# Reviewing a nanobody against a Devosia pacifica BON domain protein

The nanobody covers one face of a helix and a neighbouring loop on a BON domain-containing protein from Devosia pacifica. Along the helix, methionine, valine and alanine offer nonpolar surface among serines and charged side chains, while the loop adds isoleucine, aspartate and glutamines.

Target sequence: MRGGQPEKCISSRERAMRDMVMSAVRSKIARDRLRCDQVIISGRPMLTKYRERILRGEFENISLRRSILIADAVGVQIDLQVAA

Starting nanobody: EVQLLESGGGLVQPGGSLRLSCAASGRTDSIYLMGWFRQAPGKGREFVATIIWDFGDTYYGDSVKGRFTISRDNSKNTAYLQMNSLRAEDTAVYYCAASVKITVRFGGAKGYDYWGQGTQVTVSS

Predicted starting complex, target first:
């Protein structure tokens, strides 16, 4: 079970940001045909079932913080831009 | 080089519907995402919707969520914006945009590489 229920409304924006990061990660893995041993997170290769879940678009159990670490590992750039 | 050609704008009554199309040509195999922005007179450009080309993930602006649907036809390299339950405040020039970089950008219109010329949508009372 992920996170507490009271954070879902505040986490709605966080969930959207996580989803956008993970959508880019998903595309990067698919386009570059990255293997698990090519994606090193905290010194360890990505697990096969984790890669499979990402390619299926299943992001529910990935925090925003974790998604940023994965983005770094696969080479996806993340830019924050303040709306003006 | 990617060229974007918008169509489907026009005049519609409140509560009505329109479907916008954005056909991409050129190096379309490089497109990562396509989307729509809109600009009403005297206002800045507002995010409307995007679709991630590889897997079809979609994202919407708060003001249109539940009323607008973005979709794609990969065989025609075309994105569609189905606009339902139209309101006067939806009146704007709608711009198609595309990005060829796999980069996450939060906020604004910056970072989109290609833009169409815009199509006018007018919702008359």
């Amino acid at each position: 079970m992920r996170g507490g229920q009271p954070e879902k409304c505040i986490s709605s924006r966080e969930r959207a940001m996580r989803d956008m990061v993970m959508s880019a990660v998903r595309s990067k893995i698919a386009r570059d045909r990255l293997r698990c041993d090519q994606v090193i997170i905290s010194g360890r290769p990505m697990l096969t079932k984790y890669r499979e879940r990402i390619l299926r678009g299943e992001f529910e159990n990935i925090s925003l913080r974790r998604s940023i670490l994965i983005a770094d590992a696969v080479g996806v750039q993340i830019d924050l831009q303040v709306a003006a | 080089e990617v060229q974007l050609l918008e169509s489907g704008g026009g005049l519609v009554q409140p509560g009505g519907s329109l479907r916008l199309s954005c056909a991409a040509s050129g190096r379309t195999d490089s497109i990562y995402l396509m989307g729509w922005f809109r600009q009403a007179p005297g206002k800045g450009r507002e995010f409307v919707a995007t679709i991630i080309w590889d897997f079809g993930d979609t994202y919407y602006g708060d003001s249109v969520k539940g009323r607008f649907t973005i979709s794609r036809d990969n065989s025609k390299n075309t994105a569609y914006l189905q606009m339902n339950s139209l309101r006067a405040e939806d009146t704007a020039v709608y711009y198609c945009a595309a990005s060829v970089k796999i980069t996450v950008r939060f906020g604004g219109a910056k970072g989109y590489d290609y833009w169409g010329q815009g199509t006018q949508v007018t919702v008359s009372s």

All structures here are predicted, and every verdict on binding comes from scoring their interfaces rather than from measurement. Residues are numbered sequentially along each chain, without an antibody numbering scheme.

At the start, the binder's CDR1 and CDR2 lie along the target helix from Asp19 to Arg31, and CDR3 spans that helix and the target loop from Gln77 to Gln81. Each design makes swaps in the binder and is compared with its parent, the best design so far.

## Design 1: F55D/T103S

F55D/T103S comes out far behind the starting nanobody in the prediction. In the parent, binder Phe55 rests against target Arg26 and Ala30, and binder Thr103 against target Gln77. The variant cannot be placed reliably. Aspartate might seem a good partner for arginine, but it gives up a broad nonpolar ring, while serine loses threonine's methyl group. Either loss could contribute.

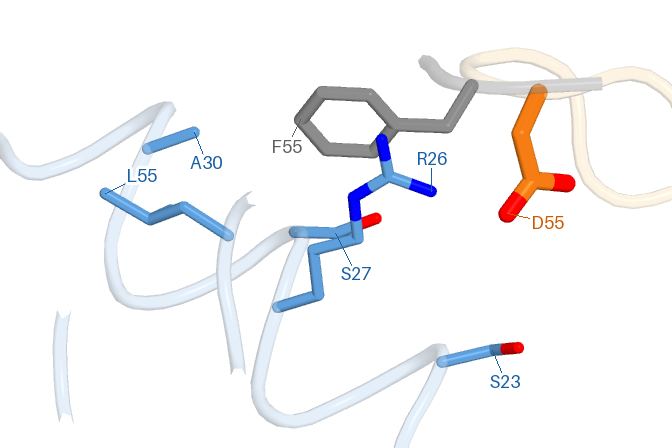
F55D is shown near target Arg26 and Ala30, with the old side chain gray, the new one orange and target residues blue. These views use one predicted model apiece and draw its polar contacts as dashes; a bond that most other predictions lack is treated as absent in the text.

## Design 2: I31L/G107I

I31L/G107I is predicted to boost binding. Binder residue 31 hydrogen bonds to target Arg31 through its backbone both before and after. Binder Gly107 only grazes target Gln81, whereas Ile107 lies against target Met20. This nonpolar contact plausibly helps, though neither swap is tested alone.

Elsewhere, binder Tyr32 shifts its packing from target Ala24 to Arg31, and hydrogen bonds are lost from binder Asp57 to target Ser23 and from binder Tyr59 to the target Asp19 backbone. Both swaps are carried forward.

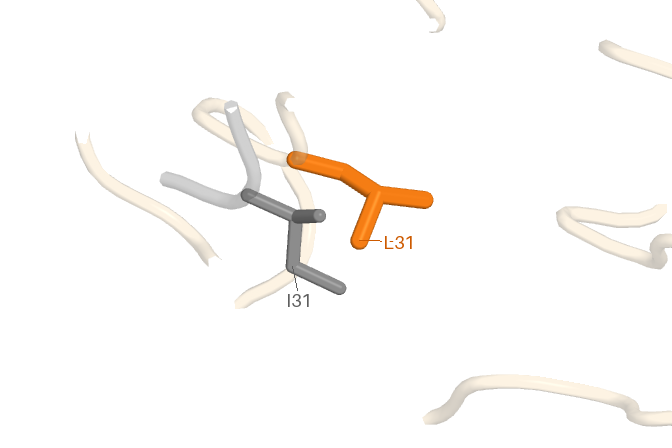
I31L is shown with no target residue near enough to draw.

## Design 3: Y32R/F55Y

By the score, Y32R/F55Y is far inferior to the parent. Binder Tyr32 normally sits against target Ser27 and Arg31, and binder Phe55 against target Arg26 and Ala30, but the variant has no dependable pose. Arginine at 32 may be repelled by the target's Arg31, and the added hydroxyl at 55 may fit poorly.

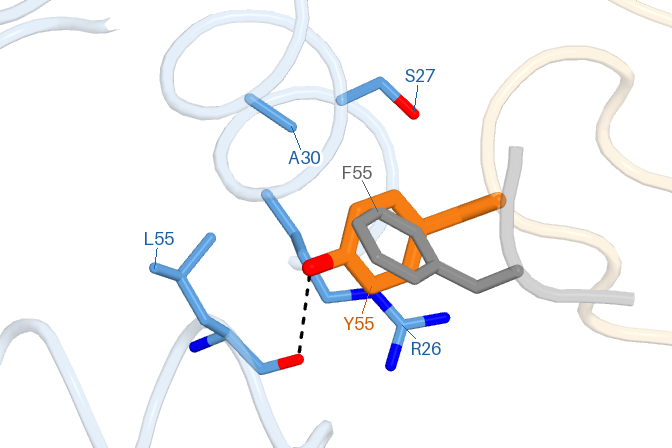
F55Y appears beside target Arg26, Ser27, Ala30 and Leu55.

## Design 4: L31F/Y32D

L31F/Y32D is predicted to diminish binding greatly. The parent uses the backbone of its Leu31 and the side chain of its Tyr32 to hold target Arg31. With the variant's placement uncertain, no new contacts can be assigned. A negative charge at 32 may be a poor substitute for ring packing even near an arginine, although the bulkier Phe31 could also be responsible.

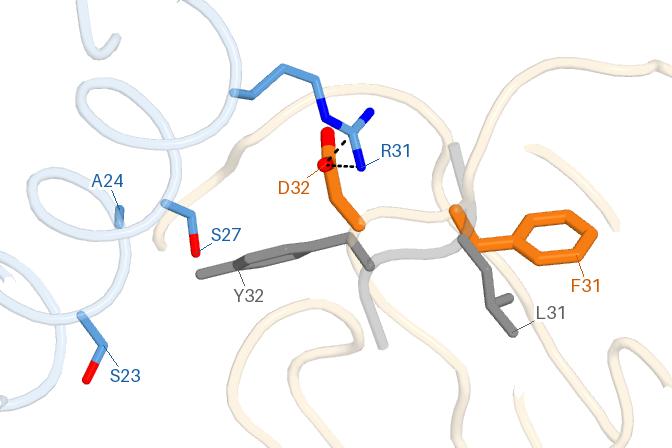
L31F/Y32D is drawn with target Ser23, Ala24, Ser27 and Arg31.

## Design 5: Y59H/R105H

Y59H/R105H comes out about level in the prediction, and the parent stays. Binder Tyr59 hydrogen bonds to target Ser23, while the shorter His59 only brushes target Asp19 and Ser23. Binder His105 still leans on target Asp79 but lacks the salt bridge made by Arg105. Neither polar interaction appears essential in this parent.

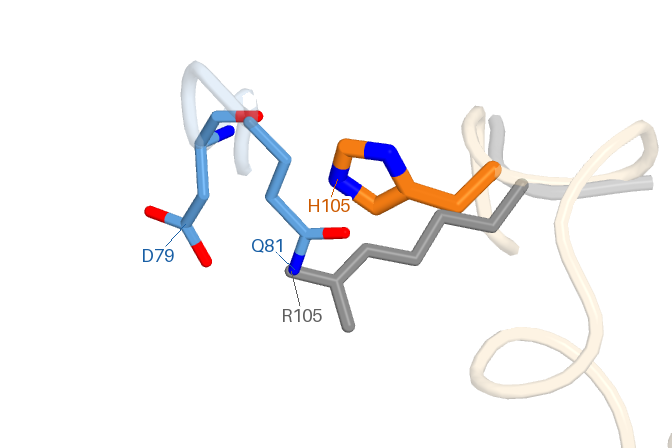
R105H is shown next to target Asp79 and Gln81.

## Design 6: F55G/F106I

F55G/F106I is inferior by the score. Glycine removes the binder ring that covers target Arg26 and Ala30, leaving only a faint touch on Arg26. Binder Ile106 keeps the contact that Phe106 makes with target Met20.

Binder Asp57 loses its salt bridge to target Arg26, binder Tyr59 trades its bond to target Ser23 for contact with Met20, and binder Tyr32 gains a bond to the target Ala24 backbone. The weakened hold around target Arg26 seems the likelier cost.

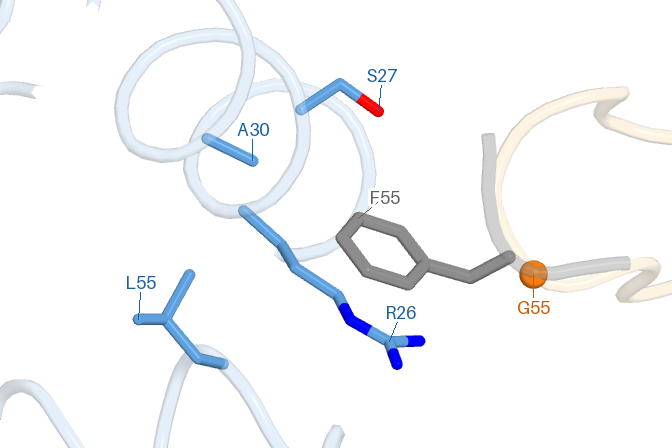
F55G is seen against target Arg26, Ser27, Ala30 and Leu55.

## Design 7: I52R/F55L

With I52R/F55L, the design comes out far behind in the prediction. Binder Ile52 lies just within reach of target Ser23 and Ser27 in the parent, and the variant yields no trustworthy arrangement. A long, charged arginine may crowd that space, and leucine at 55 may cover target Arg26 and Ala30 less well than a flat ring.

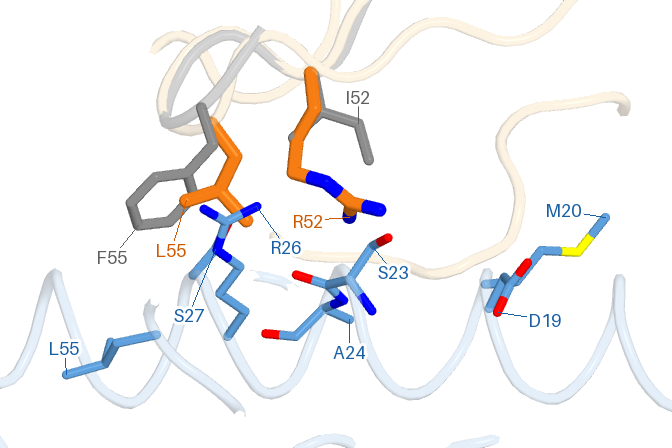
I52R/F55L is laid onto the parent's pose, near target residues including Ser23, Arg26 and Ser27.

## Design 8: Y32H/D54G

Y32H/D54G is predicted to diminish binding sharply. In the parent, binder Asp54 hydrogen bonds to target Ser27 and forms a salt bridge with target Arg31, the same residues that binder Tyr32 covers. Glycine removes the carboxylate and histidine shrinks the ring. Weakening both holds on one patch could explain why no clear pose emerges.

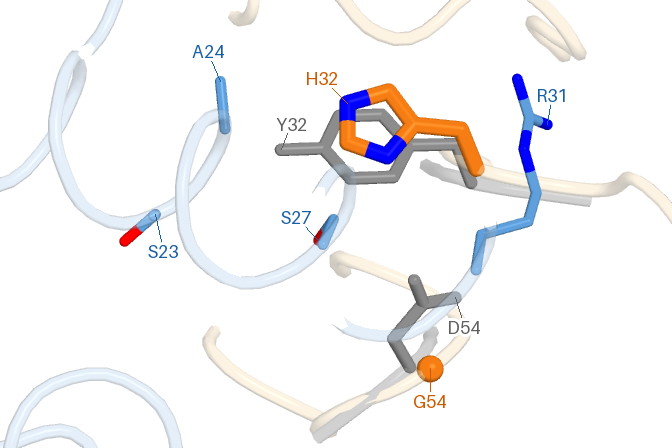
Y32H/D54G is pictured with target Ser23, Ala24, Ser27 and Arg31.

## Design 9: L31M/D54I

L31M/D54I comes out behind in the prediction. Its placement is too uncertain to read contacts from. Methionine could in principle keep the binder's backbone bond to target Arg31, but isoleucine cannot reproduce the polar bonds from binder Asp54 to target Ser27 and Arg31. That makes D54I the more likely cause.

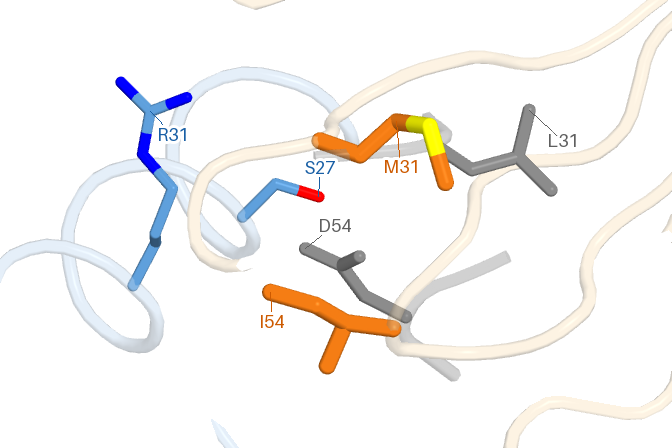
L31M/D54I is shown alongside target Ser27 and Arg31.

## Design 10: I102S/F106L

I102S/F106L proves far inferior by the score. Binder Ile102 nestles among target Ala24, Ser27, Lys28 and Arg31, and binder Phe106 meets target Met20. The variant finds no reliable position. Leucine preserves nonpolar character at 106, so the greater loss is probably at 102, where a small, polar serine would leave the helix face poorly covered.

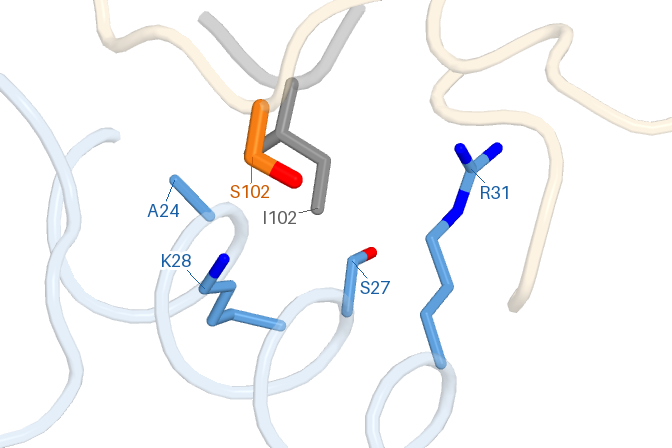
I102S is drawn among target Ala24, Ser27, Lys28 and Arg31.

## Design 11: D57S/I107G

The pair D57S/I107G is predicted to diminish binding. Binder Asp57 gives up its salt bridge to target Arg26, and returning binder 107 to glycine removes its contact with target Met20. Neither replacement touches the target consistently. A charge pair and a nonpolar contact disappear together, so their costs cannot be separated.

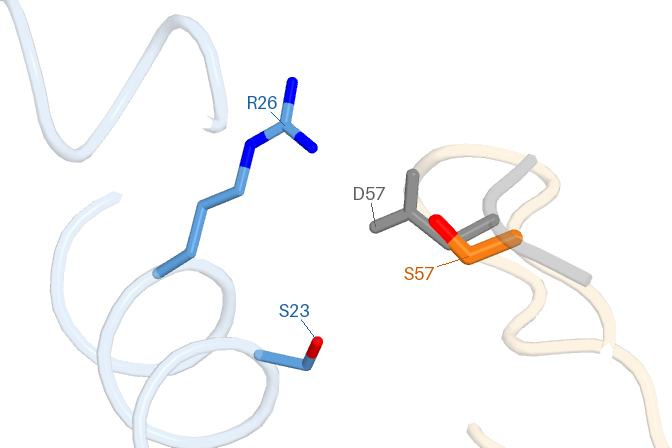
D57S appears near target Ser23 and Arg26.

## Design 12: I52L/G108N

I52L/G108N is superior to the parent by the score. Binder Ile52 skims target Ser23 and Ser27, and Leu52 skims only Ser23. Binder Gly108 has no lasting contact, whereas Asn108 hydrogen bonds to target Gln81. Amides can both donate and accept hydrogen bonds, so this pairing is a plausible source of the gain, though Leu52 may contribute. Both swaps are carried forward.

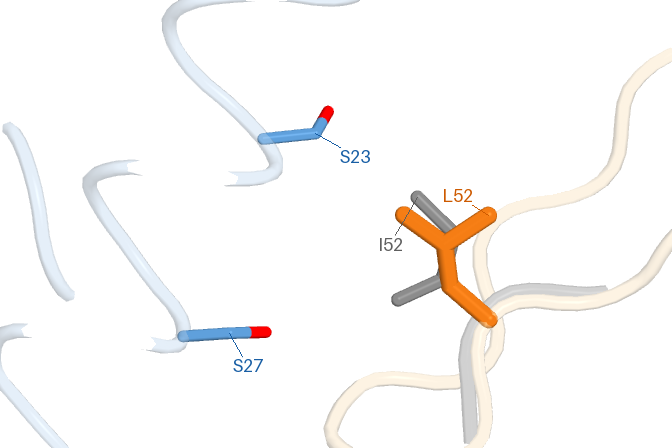
I52L is shown with target Ser23 and Ser27.

## Design 13: L31I/K110R

By the score, L31I/K110R is inferior to the parent. Binder residue 31 keeps its backbone bond to target Arg31, and binder residue 110 only grazes target Gln81 as either lysine or arginine. These contacts do not explain the result. Binder Asn108 does lose its bond to target Gln81, which suggests an indirect effect.

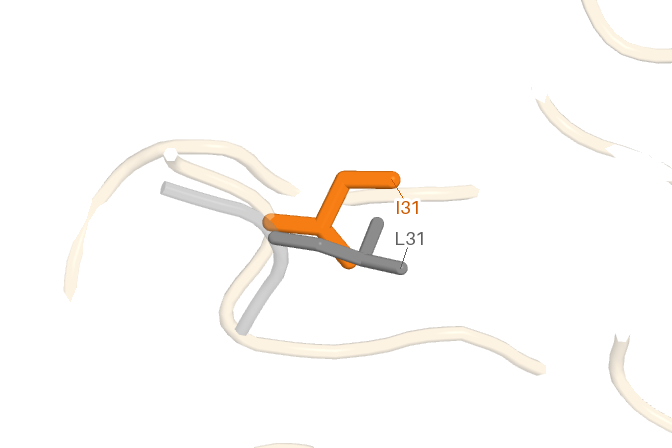
L31I is pictured with no target residue close enough to include.

## Design 14: D57E/F106I

D57E/F106I comes out ahead in the prediction. Binder Glu57 keeps the salt bridge to target Arg26 and adds a hydrogen bond to target Ser23, probably because it reaches one carbon farther than aspartate. Binder Ile106 stays on target Met20 but drops the contact that Phe106 makes with target Ser23.

Binder Tyr32 gains a bond to the target Ala24 backbone, while binder Asp54 and Tyr59 settle against target Ser27 and Asp19, respectively. The bond from binder Asn108 to target Gln81 is lost, a cost that the closer fit along the helix may outweigh. Both swaps are carried forward.

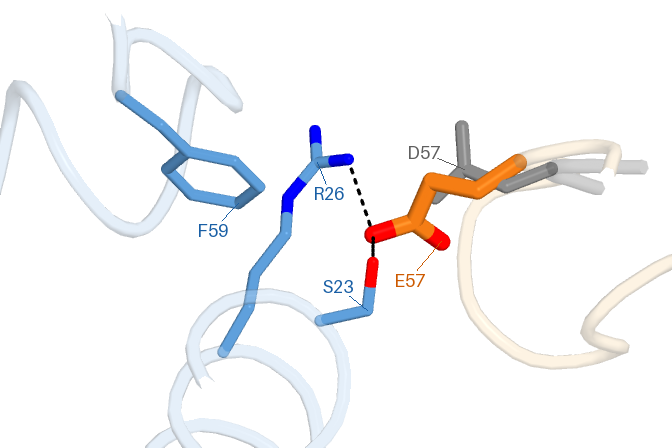
D57E is drawn beside target Ser23, Arg26 and Phe59.

## Design 15: Y32F/F55I

Y32F/F55I is predicted to diminish binding by a wide margin. Phenylalanine lacks the hydroxyl with which binder Tyr32 can bond to the target Ala24 backbone, and isoleucine replaces the flat ring over target Arg26 and Ala30 with a branched chain. No credible pose results. Nonpolar character alone seems insufficient at one or both positions.

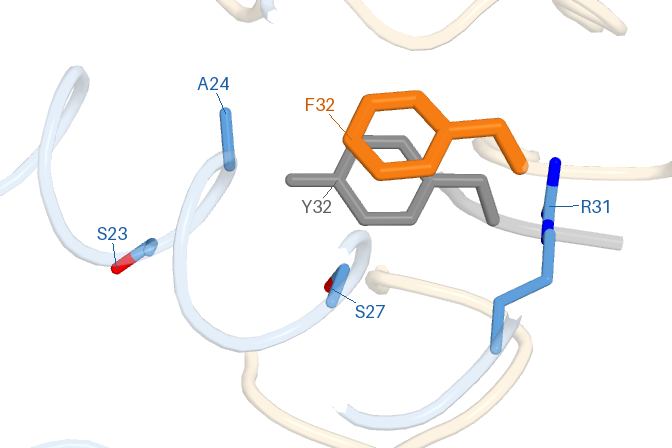
Y32F is seen with target Ser23, Ala24, Ser27 and Arg31.

## Design 16: Y59I/I102L

Y59I/I102L comes out far behind in the prediction. In this parent, binder Tyr59 lies against target Asp19 and Met20 and hydrogen bonds to target Ser23 and the Asp19 backbone. Ile59 makes no persistent contact. Binder Leu102 retains target Ser27, Lys28 and Arg31 but loses Ala24.

Binder Asp54 also loses its packing against target Ser27 and Arg31, and binder Glu57 its bond to target Ser23, suggesting that CDR2 loosens. Since histidine is tolerated at 59 in an earlier parent, the cost may lie in losing a ring there, in reshaping 102, or in both.

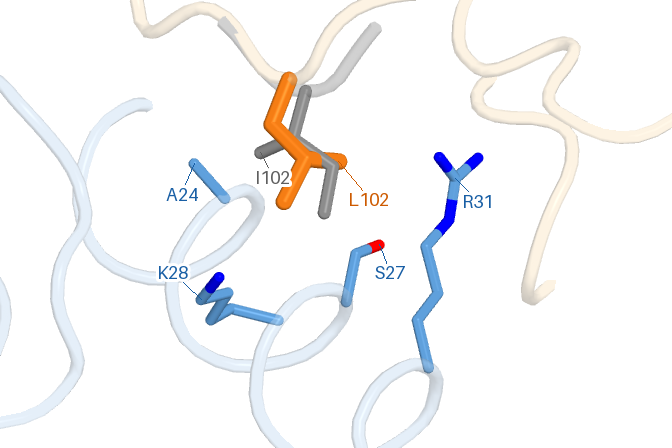
I102L is shown among target Ala24, Ser27, Lys28 and Arg31.

## What this target wants from a binder

The best design overall is design 14, which carries I31L/I52L/D57E/F106I/G107I/G108N. It is far superior to the starting nanobody by the score, and its interface is predicted with confidence.

Final sequence: EVQLLESGGGLVQPGGSLRLSCAASGRTDSLYLMGWFRQAPGKGREFVATILWDFGETYYGDSVKGRFTISRDNSKNTAYLQMNSLRAEDTAVYYCAASVKITVRIINAKGYDYWGQGTQVTVSS

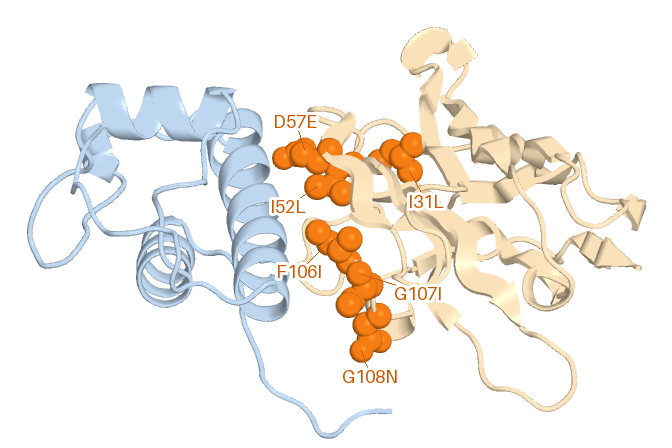
The whole final complex is shown with the target pale blue, the binder pale orange and side chains that differ from the start as orange spheres.

The predictions favor a binder that covers the helix with rings and nonpolar side chains. Binder Tyr32 and Ile102 share the patch around target Ala24, Ser27 and Arg31, binder Phe55 covers target Arg26 and Ala30, and binder Tyr59 lies by target Asp19, Met20 and Ser23. They also favor acids that join an arginine to a nearby serine: binder Asp54 for target Arg31 and Ser27, and binder Glu57 for target Arg26 and Ser23.

In CDR3, the favored design sets nonpolar Ile106 and Ile107 on target Met20, while binder Val104, never varied, contacts target Val21 and Ile78. Binder Arg105 and Lys110 supply polar partners for target Asp79 and Gln81, although individual bonds at this edge appear dispensable.

The predictions argue against replacing binder Tyr32, Phe55 or Ile102, removing the acids at 54 and 57, or losing the ring at 59. Even similar side chains at 32, 55 and 102 appear in designs that fall far behind. Because every swap comes with a partner, these preferences are inferences from paired changes and their modelled contacts.